A tyrosine near the C-terminus of the gammaproteobacterial tellurite resistance protein TerB lies against the first and third helices of an 85-residue minibinder. Beyond that ring, the target offers a mixture of hydrophobic and acidic side chains.

TerB sequence: MFLNLLPKKERQYFLNLARYAMGLNGECKSEELEIYHSFVHECDLHGYQAKTGNKPVAESIDALAAGEIGQRKAVMIELCGILLADSAICANERAFIDRLTEAFGLEAFEVRRIERWVAAMNDLVAEGYRMVEA

Starting binder: MSRRGLRALPMKVFRIGQRLPQVPDDEKVISSLINGLENAYSSVESYLRDNPDADEEDKQLARGLLKVIEAMLRRLRRRKRRLNQ

Co-folded model of the target and the binder:
Amino acid sequence: MFLNLLPKKERQYFLNLARYAMGLNGECKSEELEIYHSFVHECDLHGYQAKTGNKPVAESIDALAAGEIGQRKAVMIELCGILLADSAICANERAFIDRLTEAFGLEAFEVRRIERWVAAMNDLVAEGYRMVEA
Amino acid sequence: MSRRGLRALPMKVFRIGQRLPQVPDDEKVISSLINGLENAYSSVESYLRDNPDADEEDKQLARGLLKVIEAMLRRLRRRKRRLNQ
């Protein structure tokens, strides 16, 4: 939704973090791959292979942290969308949000507001799908 | 597919749907989207088959997803046929 706020180079850094985030709770690889490919398409980076080792992840965080505040918040919103998909969060996922919060220079109340907004959006979209089934 | 996978899928399908008008008429891009949506469709079908005792809310979500994914696939397959003419 907000990835168009990112320049193309920053979208590569985002895709690295998105792919990394998808693995934090031990999700099935085939489901993760489908979700990752949808982000690659939205970023207009067809064929981009995410780099998810410790060094590329750290570099991606640092590069995105240098962006404007609106871009940093956009990245946080998008990553929270991945991490909060079913409104549950594991310890590894919480630690990752905390790492991003510190690196991006965001206040805790700002991040809690983002988390609430993401959860509400997920609920509204899911309800829409339930409504059209009935 | 897991319950978490099912719950992550609505937002992904919604985002794809919102961007369909801006998808370039490129066979590789359109084929990639078709393949991804077909895999999602199959995964949702498997969820319903493998979880007859799931909450009615989750089943309703799964059935709604199948309807919308099918409609998106029909549109994308039509576009792909045009590219191949």
């Amino acid at each position: 939704m907000f990835l168009n706020l990112l320049p193309k180079k920053e979208r590569q850094y985002f895709l690295n973090l998105a792919r990394y985030a998808m693995g934090l709770n031990g999700e099935c690889k085939s489901e993760e791959l489908e979700i990752y490919h949808s982000f690659v398409h939205e970023c207009d980076l067809h064929g981009y292979q995410a780099k998810t080792g410790n060094k590329p992840v750290a570099e991606s965080i640092d590069a995105l942290a240098a962006g404007e505040i609106g871009q940093r918040k956009a990245v946080m919103i998008e990553l929270c969308g991945i991490l909060l998909a079913d409104s549950a969060i594991c310890a590894n996922e919480r630690a990752f949000i905390d790492r991003l919060t510190e690196a991006f220079g965001l206040e805790a109340f700002e991040v809690r507001r983002i988390e609430r907004w993401v959860a509400a959006m997920n609920d509204l979209v899911a309800e829409g799908y339930r409504m059209v089934e009935a | 597919m897991s319950r978490r996978g099912l719950r992550a899928l609505p937002m992904k399908v919604f985002r794809i749907g919102q961007r369909l008008p801006q998808v370039p008429d490129d066979e590789k891009v359109i084929s990639s989207l078709i393949n991804g949506l077909e895999n999602a469709y199959s995964s949702v079908e498997s969820y319903l088959r493998d979880n007859p005792d799931a909450d009615e809310e989750d089943k309703q979500l799964a059935r709604g997803l199948l309807k919308v994914i099918e409609a998106m696939l029909r549109r994308l397959r039509r576009r792909k046929r045009r590219l191949n003419q």

All structures and changes in binding here are computed, and none has been checked by experiment. Each mutant is compared with its parent, the best design so far. Residues belong to the binder unless assigned to TerB or the target.

The first mutant is V13->F + L61->Y. Both original residues touch target Y129, and L61 also meets target A126. The pair is computed to be strongly unfavorable. No reliable binding arrangement emerges, perhaps because one or both new rings crowd the tyrosine.

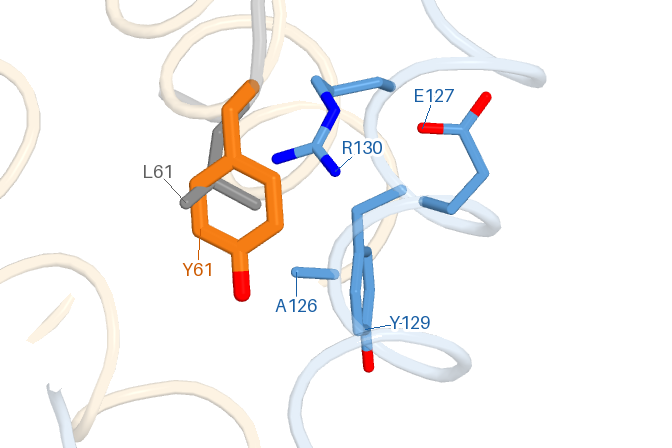
L61->Y overlaid on the parent's pose near target A126 and Y129, with the old side chain gray, the new one orange and target residues blue. Here and below, any dashes link polar atoms that lie close in one sampled model; the text counts only contacts that most of the models share.

In helix 3, E57->W + Q60->Y replaces residues that lie against target R130, with Q60 also hydrogen-bonding to target E133. This is a much poorer predicted binder, and it cannot be placed with confidence. Added bulk or lost polar contacts could be responsible.

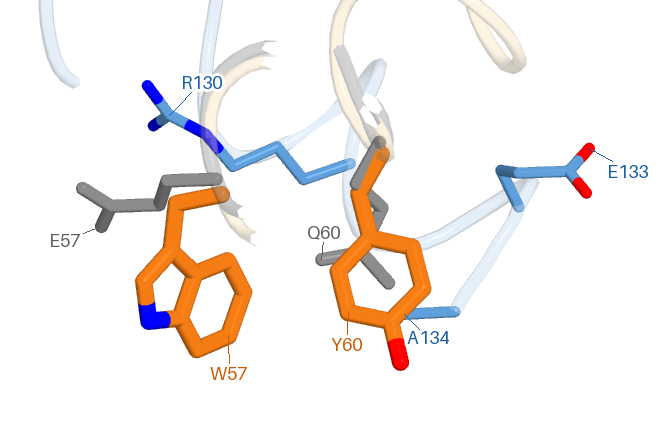
E57->W + Q60->Y beside target R130 and E133.

A8->Y + L65->S changes a helix 1 alanine that grazes target A85 and a helix 3 leucine resting on target Y129. The modelled interface deteriorates. Y8 reaches TerB's I35, F39, I82 and A85, but S65 hardly meets the target tyrosine, L61 loses it, and R4 gives up its salt bridge to target D86. These losses may outweigh the new packing.

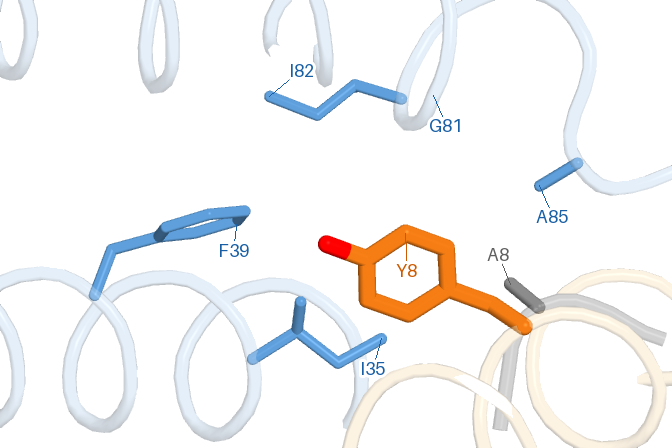
A8->Y among target I35, F39, I82 and A85.

G36->T adds a side chain where helix 2 just brushes target E34. Predicted binding is essentially unchanged, and the parent stays. Threonine makes the same marginal contact, while salt bridges from R4 and R19 disappear without evident cost.

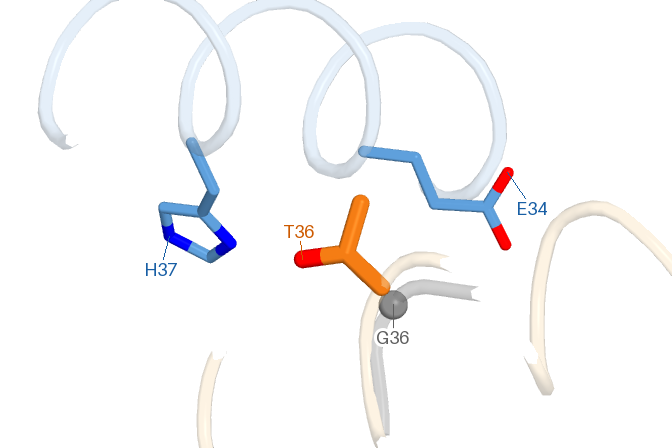
G36->T near target E34 and H37.

P10->F + R63->K replaces a helix 1 proline nestled against target A126 and Y129 and a helix 3 arginine paired with target E133. The combination is computed to be very unfavorable, leaving no dependable model of the complex. Since lysine keeps the positive charge, the bulky phenylalanine is the likelier cause, but the two swaps are not separated.

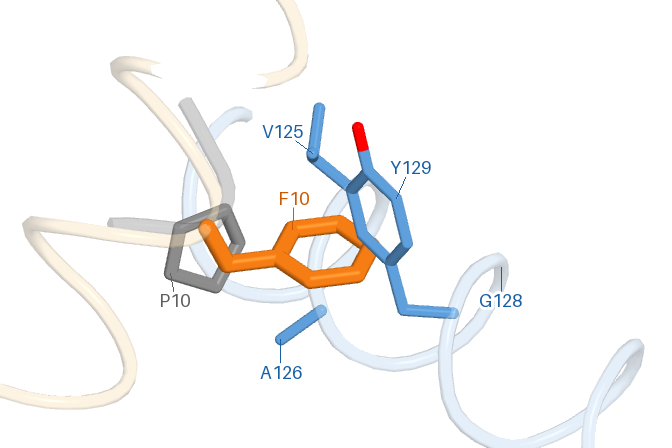
P10->F overlaid on the parent's pose near target V125, A126 and Y129.

E57->Y alters the glutamate lying against target R130. The swap is computed to be neutral and is not kept. Tyrosine preserves that contact, and new hydrogen bonds elsewhere may offset L61's lost packing on target Y129. At least this ring seems tolerable at position 57.

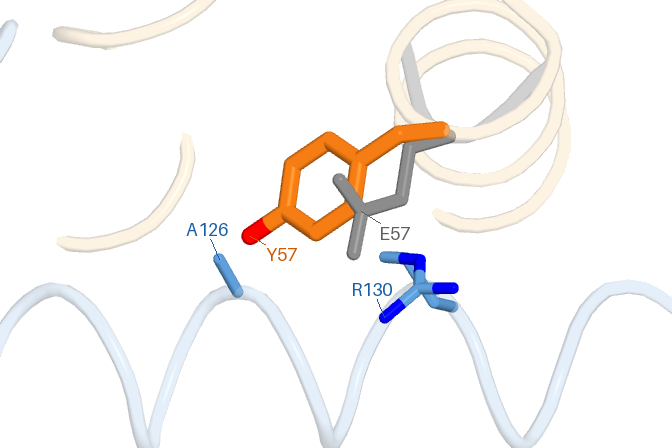
E57->Y beside target A126 and R130.

A8->R lengthens the side chain that only skims target A85. The modelled interface improves, and this mutant becomes the parent. Arginine lies along TerB's I35 and A85 and hydrogen-bonds to the backbone of its I82. It probably suits the site because its hydrocarbon stem covers nonpolar surface while its tip donates to a carbonyl oxygen.

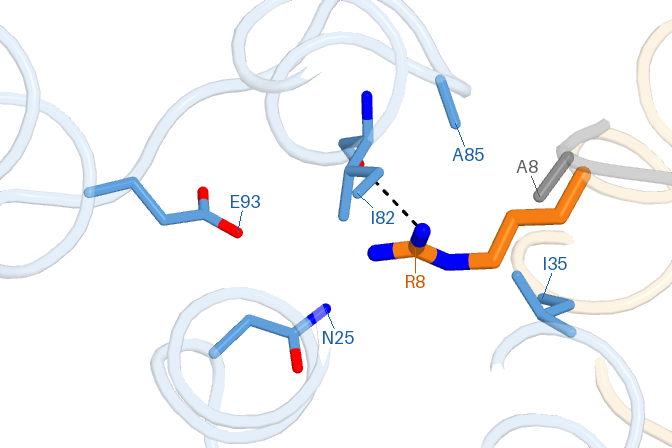
A8->R among target I35, I82 and A85.

Next comes K12->A + Q60->R. In this parent, K12 of helix 1 touches target S38 and forms a salt bridge with target E34, while Q60 contacts target R130 and E133. The result is a better predicted binder, and both swaps are carried forward. A12 settles against target I35, and R60 pairs with target E133 while hydrogen-bonding to the backbone of target R130. The new charge pair is a plausible contributor, but neither swap is tested alone.

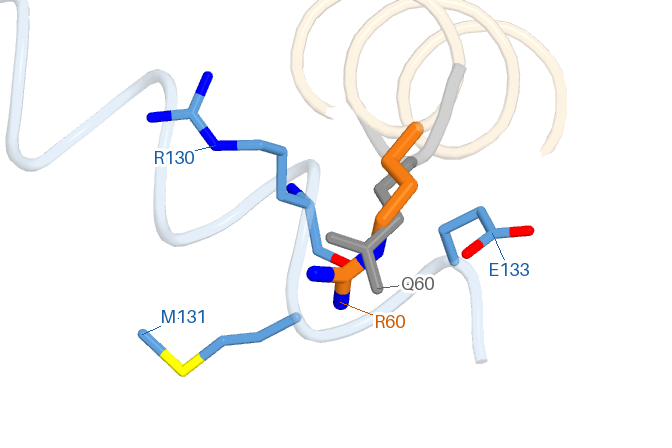
Q60->R beside target R130, M131 and E133.

R8->V puts a short, branched side chain where arginine contacts target I35 and A85. The swap is computed to be unfavorable. Valine touches both residues too, suggesting that arginine's long, charged side chain matters, although its backbone hydrogen bond is not seen in this parent.

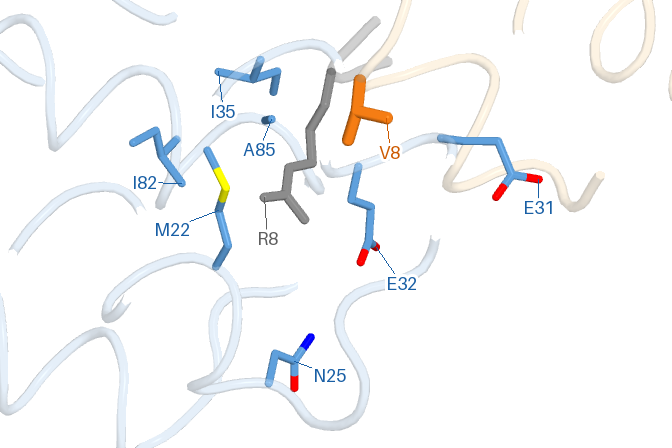
R8->V near target I35, I82 and A85.

R8->Y + P24->T replaces the same arginine, along with a loop proline that has no lasting contact with TerB. This mutant is a poorer predicted binder. T24 likewise finds no steady partner, while Y8 spreads over TerB's E32, I35, I82 and A85, and R4 trades its salt bridge with target D86 for one with target E32. Broader packing is apparently not enough, though the loop swap may have its own cost.

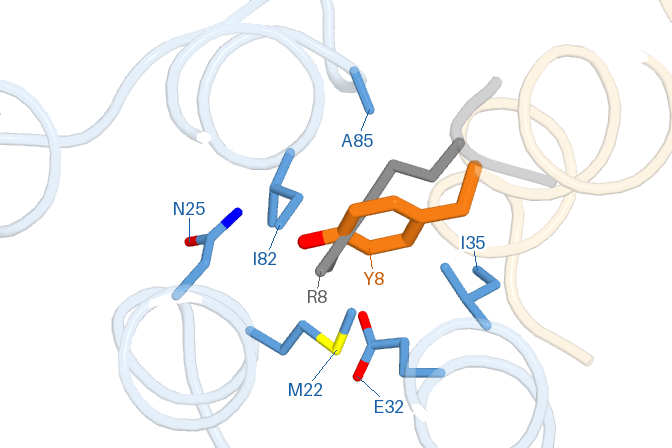
R8->Y near target E32, I35, I82 and A85.

S32->D introduces a negative charge at a helix 2 position with no consistent target contact in the parent. The modelled interface is about as good as before, and the serine is retained. Aspartate does not engage TerB either, which probably explains why the charge makes so little difference.

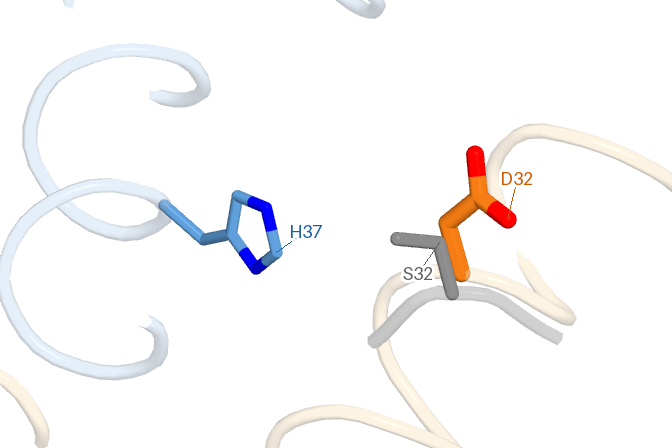
S32->D near target H37.

R8->A + V68->M trims the arginine lying on target I35 and A85 and lengthens a helix 3 valine that rests on target Y129. Together they are computed to be unfavorable. M68 keeps the tyrosine contact and adds target V132, but A8 only grazes the arginine's former partners. Since A8->R was favorable alone, reversing it is the likely source of the loss.

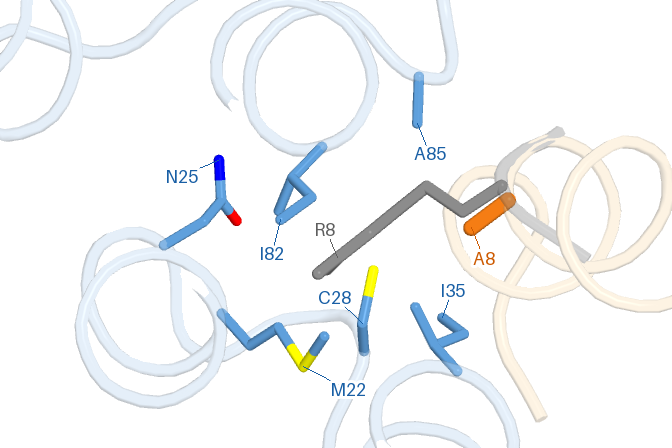
R8->A near target I35, I82 and A85.

P10->G + E57->S shrinks two residues. The proline both touches target Y129 and hydrogen-bonds to it through the binder's backbone, while the glutamate now makes only glancing contact with target R130. The modelled interface improves, and both swaps pass into the new parent. G10 keeps the backbone hydrogen bond, S57 hydrogen-bonds to target R130, and R7 gains a salt bridge with target D123 and a hydrogen bond to the backbone of target A85. Removing the proline ring may let helix 1 settle differently, though serine could equally be responsible for the gain.

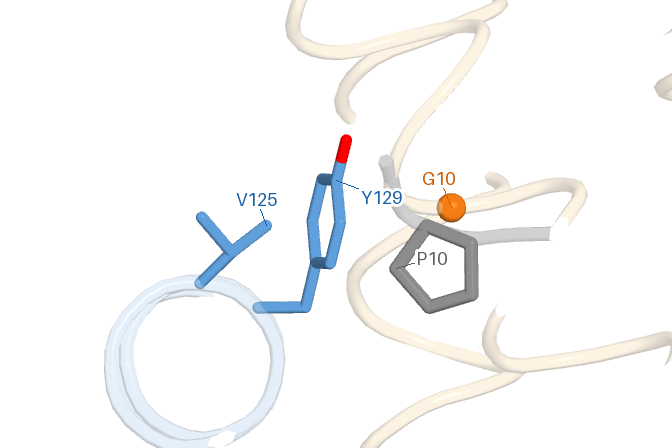
P10->G beside target V125 and Y129.

R8->A + R60->F replaces two arginines. R8 now hydrogen-bonds to the backbone of target M22 and I82, and R60 holds target E133 and the backbone of target R130. The mutant is a far poorer predicted binder, with no trustworthy placement on TerB. Neither new side chain can supply those polar interactions, so both swaps may contribute.

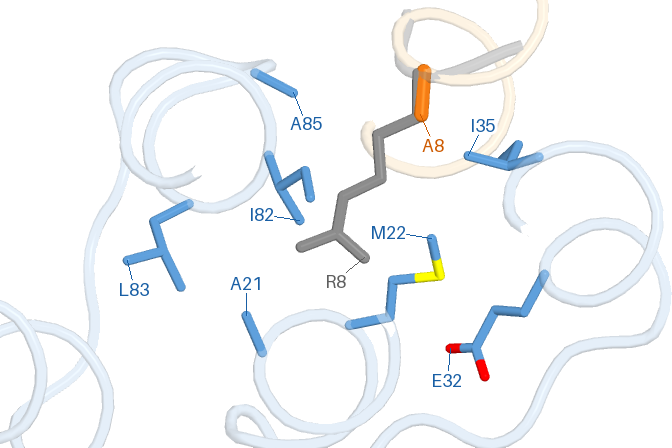
R8->A overlaid on the parent's pose near target M22, I35, I82 and A85.

In M11->Q + G64->V, the helix 1 methionine starts out against TerB's M121, N122 and V125, and the helix 3 glycine just skims its Y129, V132 and E133. The pair is computed to be highly unfavorable, and the binder's position becomes uncertain. Glutamine may be too polar for a largely hydrophobic patch, or valine too large for the space glycine leaves.

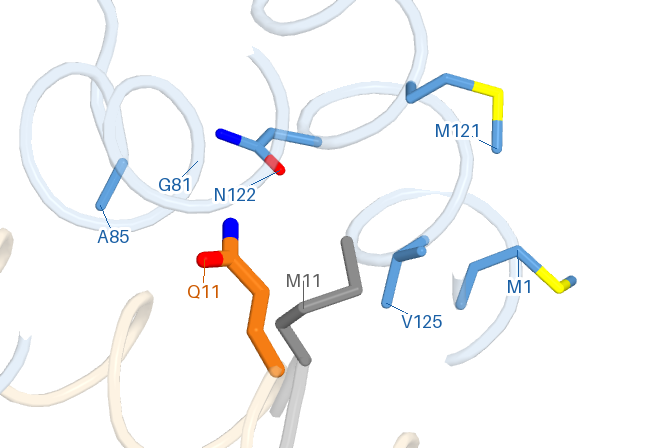
M11->Q among target M121, N122 and V125.

M1->L + R60->Y changes the N-terminal residue, which touches target E31, and the arginine paired with target E133. The modelled interface deteriorates sharply. Leucine keeps the methionine's contact. Y60 lies over TerB's R130, E133 and A134 but makes neither the salt bridge nor the backbone hydrogen bond. R63 also loses its pairing with target E133, although K67 gains one, and R8 lets go of target I82. The pattern suggests that a ring is a poor substitute for arginine at position 60, without ruling out a cost from leucine.

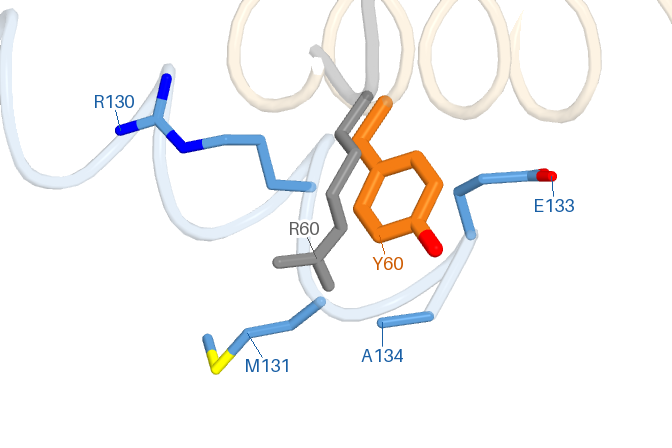
R60->Y beside target R130, E133 and A134.

G64->A + K67->W enlarges the glycine facing target Y129 and replaces a helix 3 lysine that hydrogen-bonds to the backbone of target E133. A much poorer predicted binder results. A64 makes fuller contact with target Y129 and E133, while W67 meets target V132 and lacks the lysine's hydrogen bond. F14 also loses target M121. Even a methyl group at position 64 might push the surfaces apart, or the lost charge near TerB's acidic end might matter more.

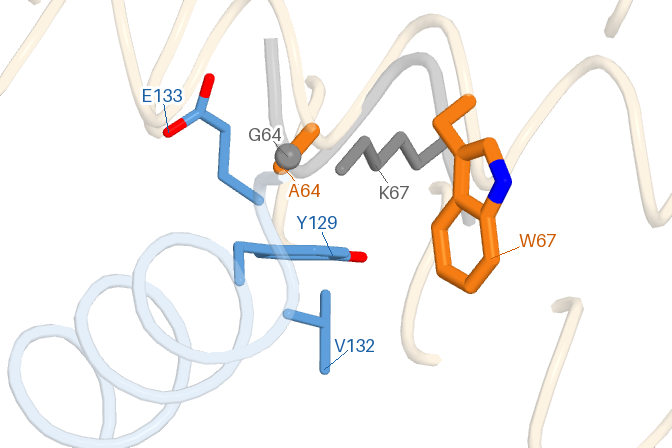
G64->A + K67->W beside target Y129, V132 and E133.

R15->H shortens a helix 1 arginine that touches TerB's M1 and F39 and forms salt bridges with its E42 and E78. This single swap is computed to be strongly unfavorable. Histidine retains only the contact with target M1. Being shorter and mostly uncharged at neutral pH, it probably cannot serve the two glutamates.

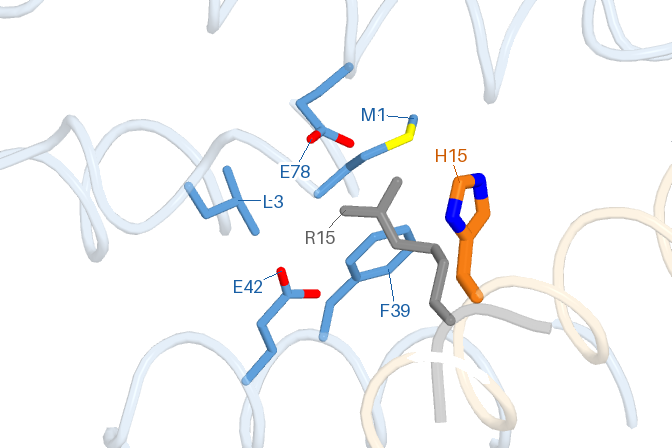
R15->H near target M1, F39, E42 and E78.

R15->Y puts a larger ring in place of the same glutamate-bridging arginine. The modelled interface deteriorates greatly. Tyrosine also touches only target M1, and R8, L33 and N39 lose contacts elsewhere. Taken together, the two swaps at position 15 suggest that positive charge with a long reach is needed there, and that bulk cannot replace it.

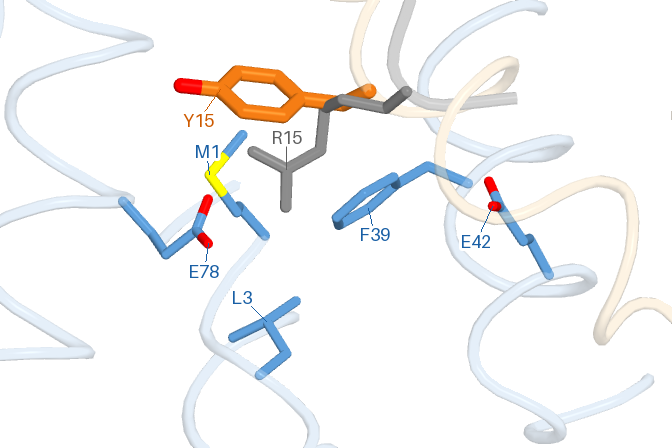
R15->Y near target M1, F39, E42 and E78.

The best design carries A8->R + P10->G + K12->A + E57->S + Q60->R. It is a far better predicted binder than the starting sequence, and its interface is modelled with confidence.

Final binder: MSRRGLRRLGMAVFRIGQRLPQVPDDEKVISSLINGLENAYSSVESYLRDNPDADESDKRLARGLLKVIEAMLRRLRRRKRRLNQ

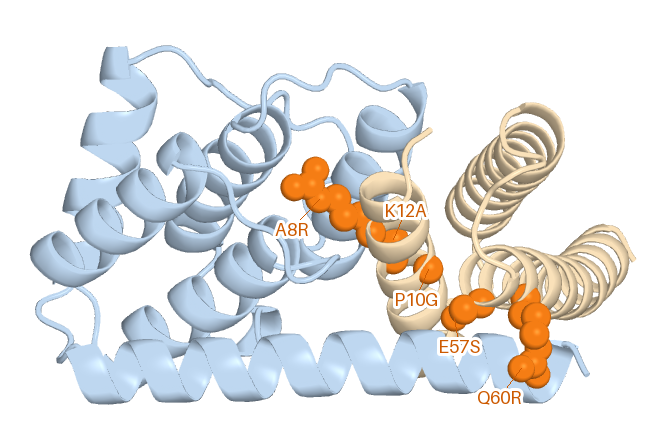
The final complex, with TerB pale blue, the binder pale orange and the side chains that differ from the start as orange spheres.

Against TerB, the predictions favor long, positively charged side chains around a closely fitted hydrophobic center. The clearest evidence comes from single swaps at R15, which bridges target E42 and E78, and at R8, which crosses target I35 and A85 to reach the backbone of target M22 and I82. Paired swaps also support R60, which joins R63 and K67 around target E133. R4 and R7 add salt bridges to TerB's D86, E93 and D123, although neither is varied.

In the center, the favored design keeps nonpolar M11 and F14 against target M121 and V125, and aliphatic L61, L65 and V68 around target Y129. It has small residues at positions 10, 12, 57 and 64, though none of these is shown to help alone and position 57 also accepts tyrosine. Every mutant that adds bulk beside target Y129 is a poorer predicted binder, always with a second swap present. The predictions therefore argue against crowding that tyrosine, and against trading the arginines at 8, 15 and 60 for rings or short side chains, even when a ring touches more of the target.